Interviewer: The binder, a nanobody, covers strands, loops and a short helical stretch of a bacterial BrnT family toxin.

The target is: MKPPRQIFEFDAAKAASNLEKHGVSFAEAMTVFDDALSSTLPDDQRSNDELRFITVGMSSRQRLLFVVYTDTVSSIRIIGARLATATERKQYEET

The starting nanobody is: EVQLVESGGGLVQAGGSLRLSCAASGFTSRKGVMTWYRQAPGKEREWVAAISYNGTASYADSVKGRFTISRDNSKNTVYLQMNSLKPEDTAVYYCNVRGNLRGLGLVSYWGQGTQVTVSS

How should we read its designs?

Designer: Nothing here has been made or tested; structures and binding effects alike are predictions. Each design is compared with the template, the best so far. Numbering is sequential, not an antibody scheme.

Interviewer: Binder Asn54, in CDR2, grazes target Leu41. With Asn54 to Lys, does the binder hold on any differently?

Designer: Not really; its predicted hold is the same. Lysine only brushes target Gln91 and Thr95, while binder Lys31 loses its packing against Thr95.

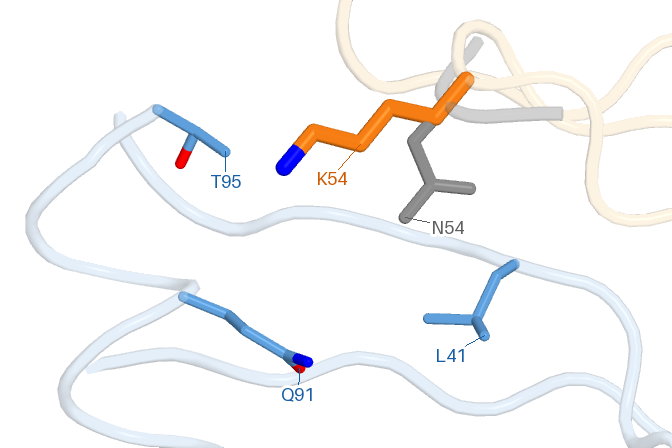
Asn54 to Lys, old side chain gray and new orange, with target Leu41, Gln91 and Thr95 in blue. Here and below, any dashes link polar atoms that lie close in one sampled model; a bond that most other predictions lack is treated as absent in the text.

Interviewer: Binder Lys31, in CDR1, lies against target Ser39 and Thr95 and pairs backbones with Thr40. Would Lys31 to Asn give a better binder?

Designer: No, a computed equivalent. Asparagine trades those contacts for a hydrogen bond to the target's Ala36 backbone, and binder Tyr109 meets target Pro3, perhaps compensating.

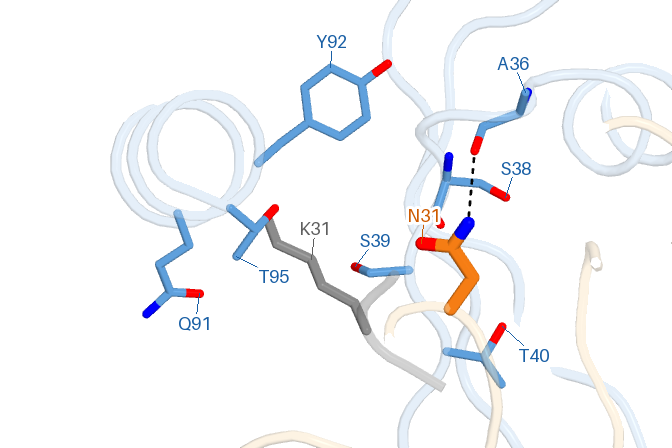
Lys31 to Asn, with target Ala36, Ser39, Thr40 and Thr95.

Interviewer: In CDR3, Gly105 skims target Phe33, while binder Leu106 nestles against target Phe33, Tyr69 and Ile76. Does binding fall with Gly105 to Gln plus Leu106 to Thr?

Designer: No, predicted binding stays level. Glutamine hydrogen-bonds to target Asp34, and threonine to Ser38 and the Phe33 backbone. These polar gains may offset leucine's lost packing.

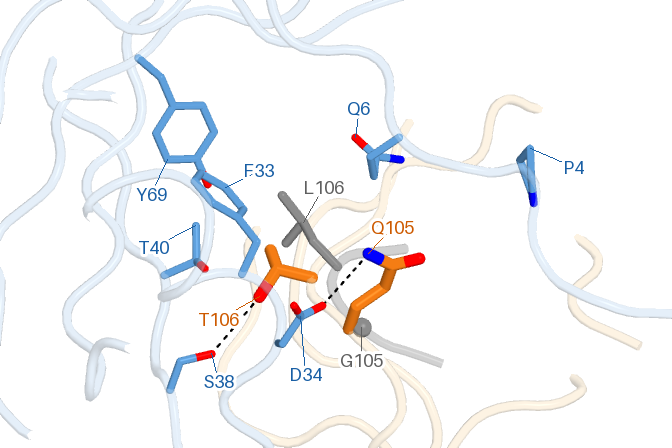
Gly105 to Gln and Leu106 to Thr, with target Phe33, Asp34, Ser38 and Tyr69.

Interviewer: Framework Thr35 just reaches target Leu51 and Phe53. Is Thr35 to Tyr worth pursuing?

Designer: No, it is predicted to bind far worse. The complex cannot be modelled confidently, so I can only suspect that the ring has no room.

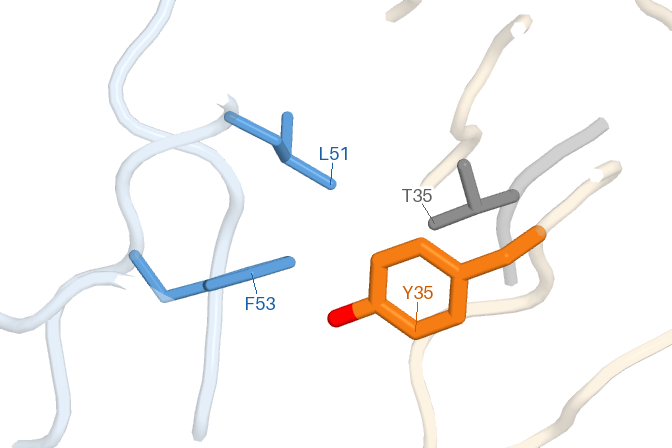
Thr35 to Tyr, with target Leu51 and Phe53.

Interviewer: Ser52, in CDR2, rests on target Leu41. Characterise the effect of Ser52 to Ala.

Designer: Favourable: predicted binding improves, and this becomes the template. Alanine keeps that contact, and binder Tyr53 gains target Ser39. Dropping a hydroxyl probably suits leucine's nonpolar surface.

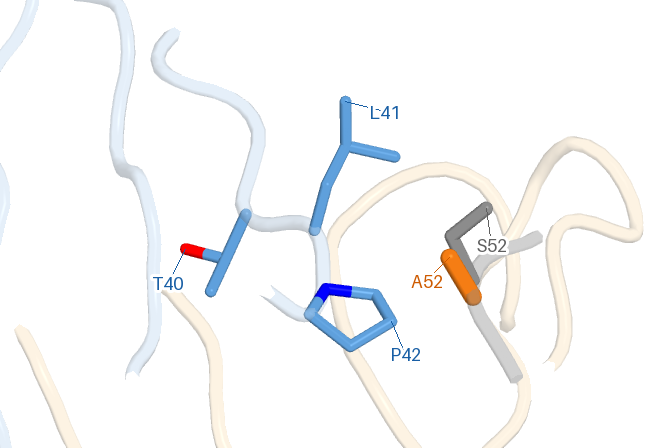
Ser52 to Ala, with target Thr40, Leu41 and Pro42.

Interviewer: Val33, in CDR1, sits against target Thr40, Leu41 and Phe53. Is Val33 to Ala an improvement on the template?

Designer: No, a predicted step backward. Alanine keeps those partners, but binder Tyr53 loses target Ser39 and Leu41, and binder Asn100 loses target Ala36. The smaller side chain may let this template's loops shift.

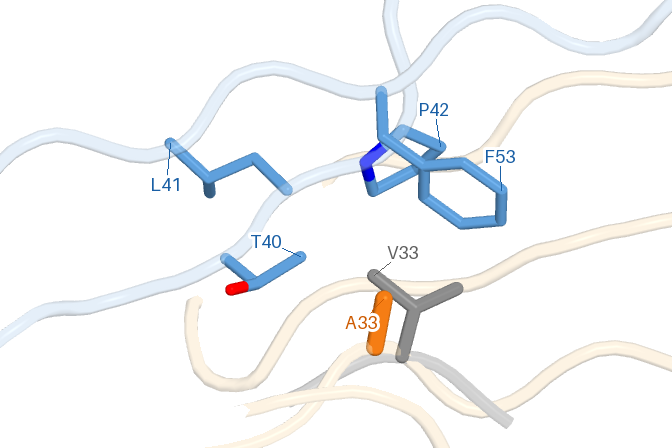
Val33 to Ala, with target Thr40, Leu41, Pro42 and Phe53.

Interviewer: Ser58, in CDR2, touches target Pro42. Does Ser58 to Val change the binder's hold?

Designer: Not in the predictions. Valine adds target Asp44, and binder Trp47 reaches target Glu50, but nonpolar contact with acidic loop residues may be worth little.

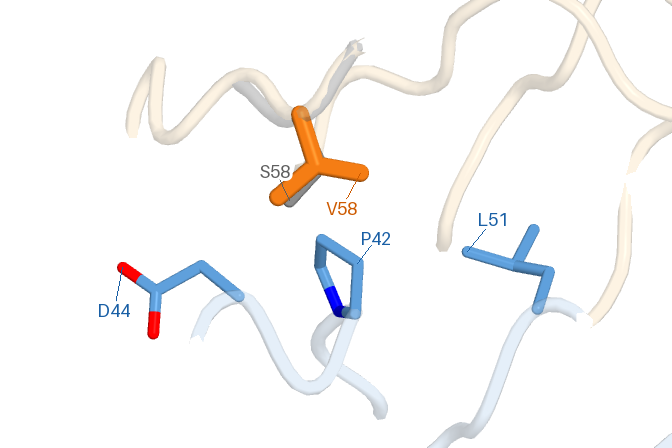
Ser58 to Val, with target Pro42, Asp44 and Leu51.

Interviewer: Arg98, in CDR3, lies against target Phe53, Tyr69 and Asp71, forming a salt bridge with the aspartate. Would Arg98 to Leu give a better binder?

Designer: Yes, a better predicted binder, and the new template. Leucine keeps all three neighbours without the salt bridge, while binder Ser108 now hydrogen-bonds to target Asp71. Leucine's shape and lack of charge probably suit the aromatic patch, with serine satisfying the acid.

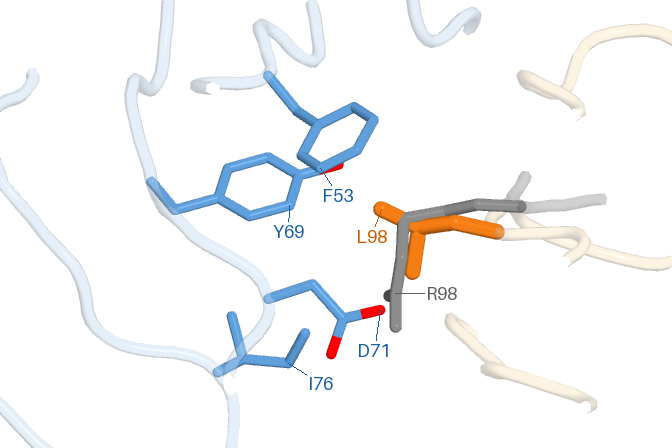
Arg98 to Leu, with target Phe53, Tyr69 and Asp71.

Interviewer: Gly32, in CDR1, grazes target Thr40, and Tyr109, in CDR3, rests on target Pro3. Does binding drop with Gly32 to Glu plus Tyr109 to Val?

Designer: No, modelled binding stays level. Glutamate hardly engages Thr40 and valine still meets Pro3, so the interface changes little.

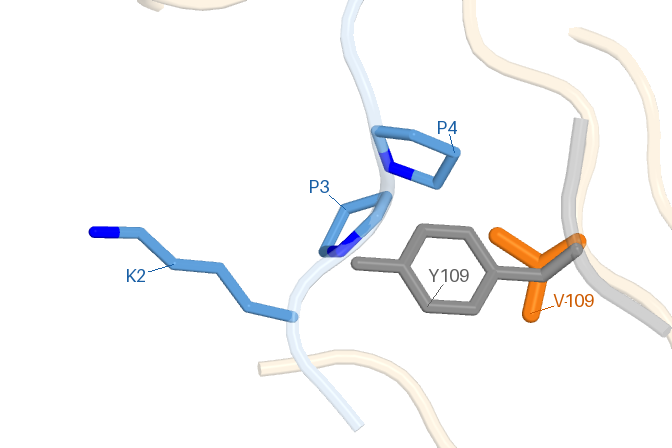
Tyr109 to Val, with target Lys2, Pro3 and Pro4.

Interviewer: Binder Lys31 now touches target Ser39 and hydrogen-bonds to Thr95 and the Thr40 backbone. Is Lys31 to Arg worth pursuing?

Designer: Not for predicted binding, which is unchanged. Arginine keeps those partners and adds target Leu37 and Ser38. With asparagine also equivalent, this position seems tolerant.

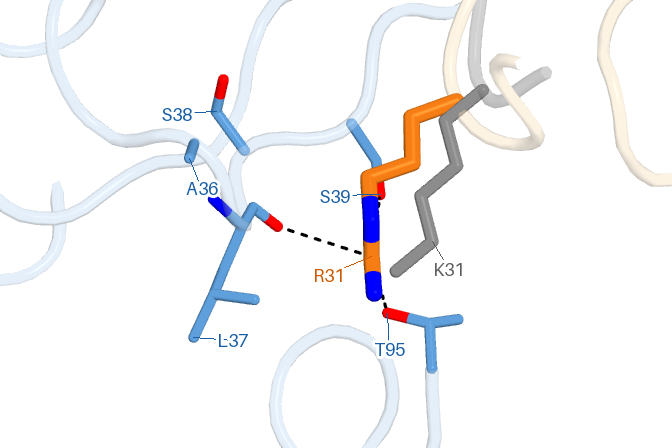
Lys31 to Arg, with target Leu37, Ser38, Ser39 and Thr95.

Interviewer: In the present template, Val33 contacts target Thr40, Leu41, Pro42 and Phe53. What is the effect of Val33 to Ala here?

Designer: Neutral: computed binding is unaltered. Alanine loses Pro42 but pairs backbones with Thr40, which binder Leu98 now also touches. That may cushion a substitution the earlier template tolerates poorly.

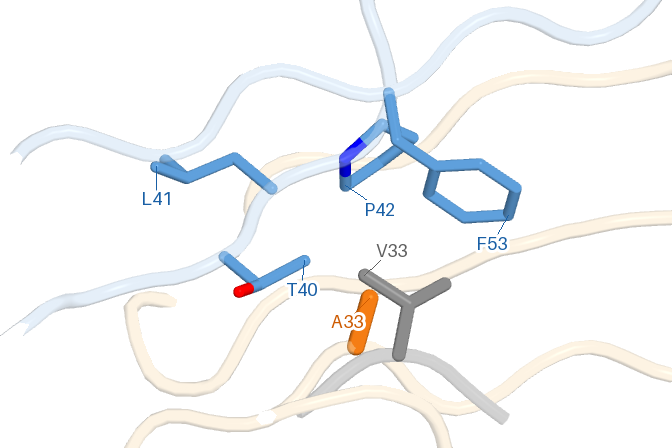
Val33 to Ala, with target Thr40, Leu41, Pro42 and Phe53.

Interviewer: Binder Leu98 meets target Phe53, Tyr69 and Asp71, and binder Ser108 hydrogen-bonds to that aspartate. Is Leu98 to Val plus Ser108 to Arg an improvement?

Designer: No, a predicted step backward. Valine keeps the same neighbours, and arginine forms a salt bridge with Asp71, but binder Tyr109 loses target Pro3. Valine may fit less snugly, or arginine may displace the loop; the pair cannot tell us which.

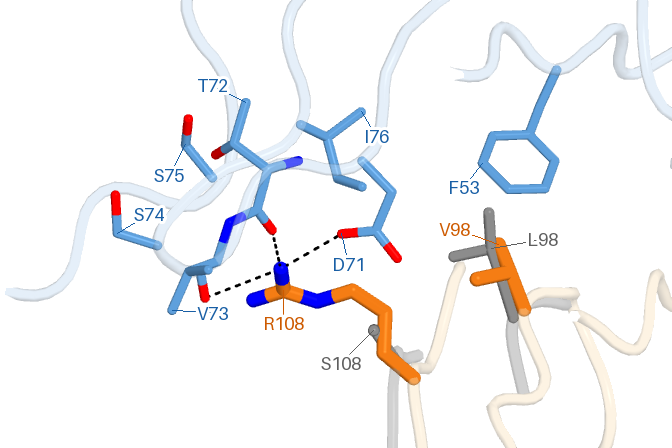
Leu98 to Val and Ser108 to Arg, with target Phe53, Asp71, Val73 and Ile76.

Interviewer: From those same template contacts, does Leu98 to Ile plus Ser108 to Gly change the hold?

Designer: Yes, the modelled hold weakens. Isoleucine adds target Ile76, and glycine's backbone bonds to target Gln6, but serine's bond to Asp71 disappears. That loss, glycine's flexibility or isoleucine's branching could be responsible.

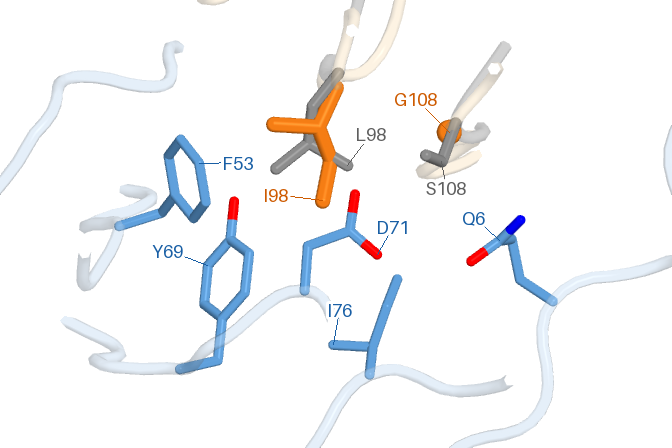
Leu98 to Ile and Ser108 to Gly, with target Gln6, Phe53, Tyr69, Asp71 and Ile76.

Interviewer: Binder Tyr109 leans on target Pro3. Would Tyr109 to Leu give a better binder?

Designer: No, a predicted equivalent. Leucine finds no lasting target contact, suggesting that tyrosine's contact contributes little.

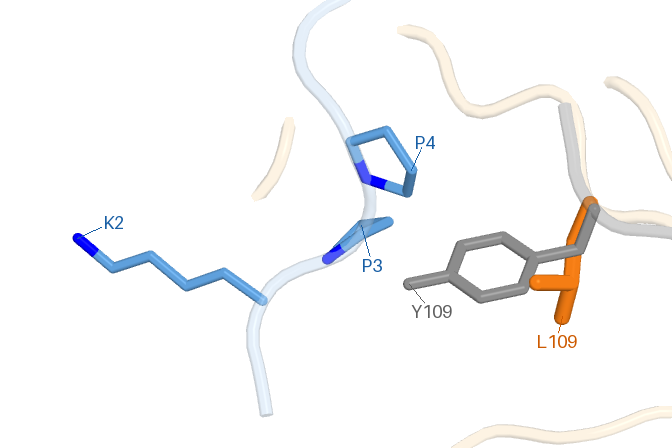
Tyr109 to Leu, with target Lys2, Pro3 and Pro4.

Interviewer: Asn100, in CDR3, hydrogen-bonds to the target backbone at Phe33 and Asp35. Does binding go down with Asn100 to Met?

Designer: No, it is expected to stay level. Methionine lies against Phe33 instead, and new framework contacts with target Met1 and Val73 may help offset the lost bonds.

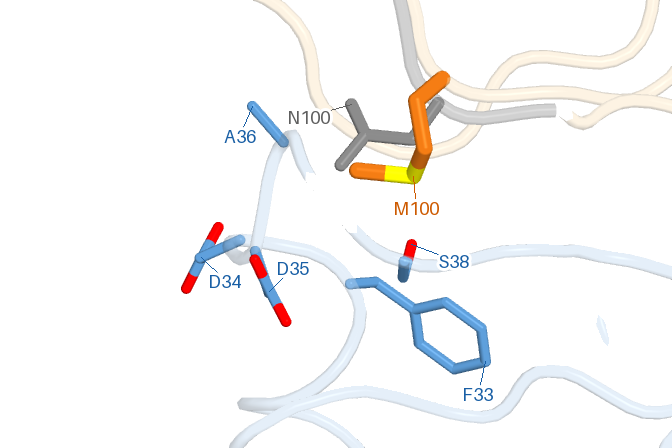
Asn100 to Met, with target Phe33, Asp35 and Ala36.

Interviewer: Thr56, in CDR2, skims target Pro42, while binder Tyr109 rests on target Pro3. Is Thr56 to Val plus Tyr109 to Phe worth pursuing?

Designer: Yes, it is predicted to bind better and becomes the template. Val56 has no steady target partner, whereas phenylalanine covers target Met1, Pro3 and Pro4, and binder Val2 pairs backbones with Met1. A ring without a hydroxyl may suit this nonpolar stretch, though neither substitution is assessed alone.

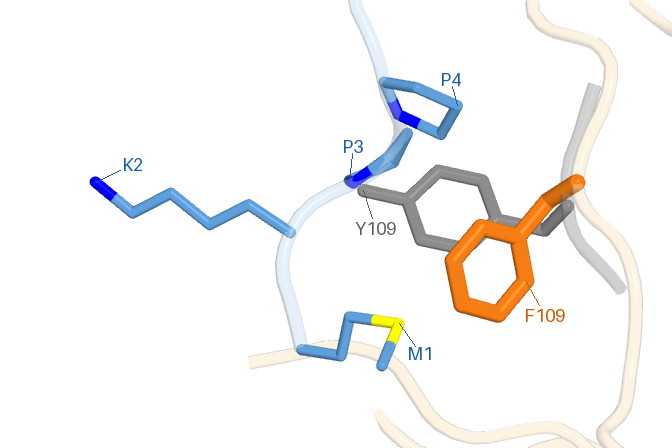
Tyr109 to Phe, with target Met1, Pro3 and Pro4.

Interviewer: Which design is best overall?

Designer: That one, predicted to be far better than the start. It carries Ser52 to Ala, Thr56 to Val, Arg98 to Leu and Tyr109 to Phe.

Its sequence is: EVQLVESGGGLVQAGGSLRLSCAASGFTSRKGVMTWYRQAPGKEREWVAAIAYNGVASYADSVKGRFTISRDNSKNTVYLQMNSLKPEDTAVYYCNVLGNLRGLGLVSFWGQGTQVTVSS

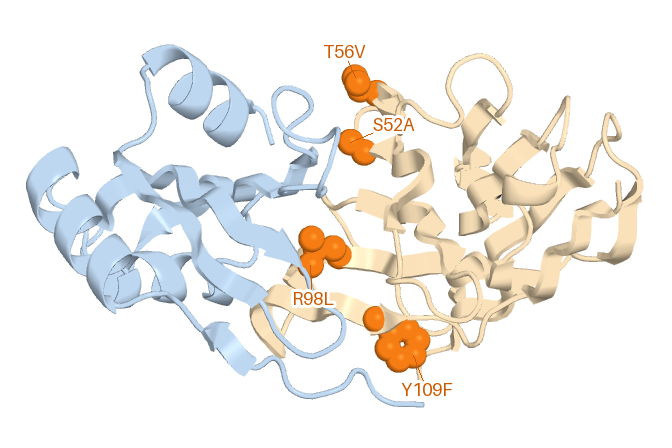
The final complex, target pale blue and binder pale orange, with changed side chains as orange spheres.

Interviewer: What does this target want from a binder?

Designer: The predictions favour nonpolar packing supported by hydrogen bonds. Binder Leu98 covers target Phe53 and Tyr69, with binder Ser108 bonding to target Asp71. Binder Val33 and Ala52 suit the strand around target Leu41. Binder Phe109, favoured together with Val56, meets the target's N-terminal prolines. Binder Lys31, Asn100 and Leu106 also carry contacts but tolerate alternatives.

On the binder, the predictions discourage a bulky ring at 35 and replacing Leu98 and Ser108 together, while alanine at 33 is neutral at best. Extra contacts alone, even a salt bridge, do not guarantee better predicted binding.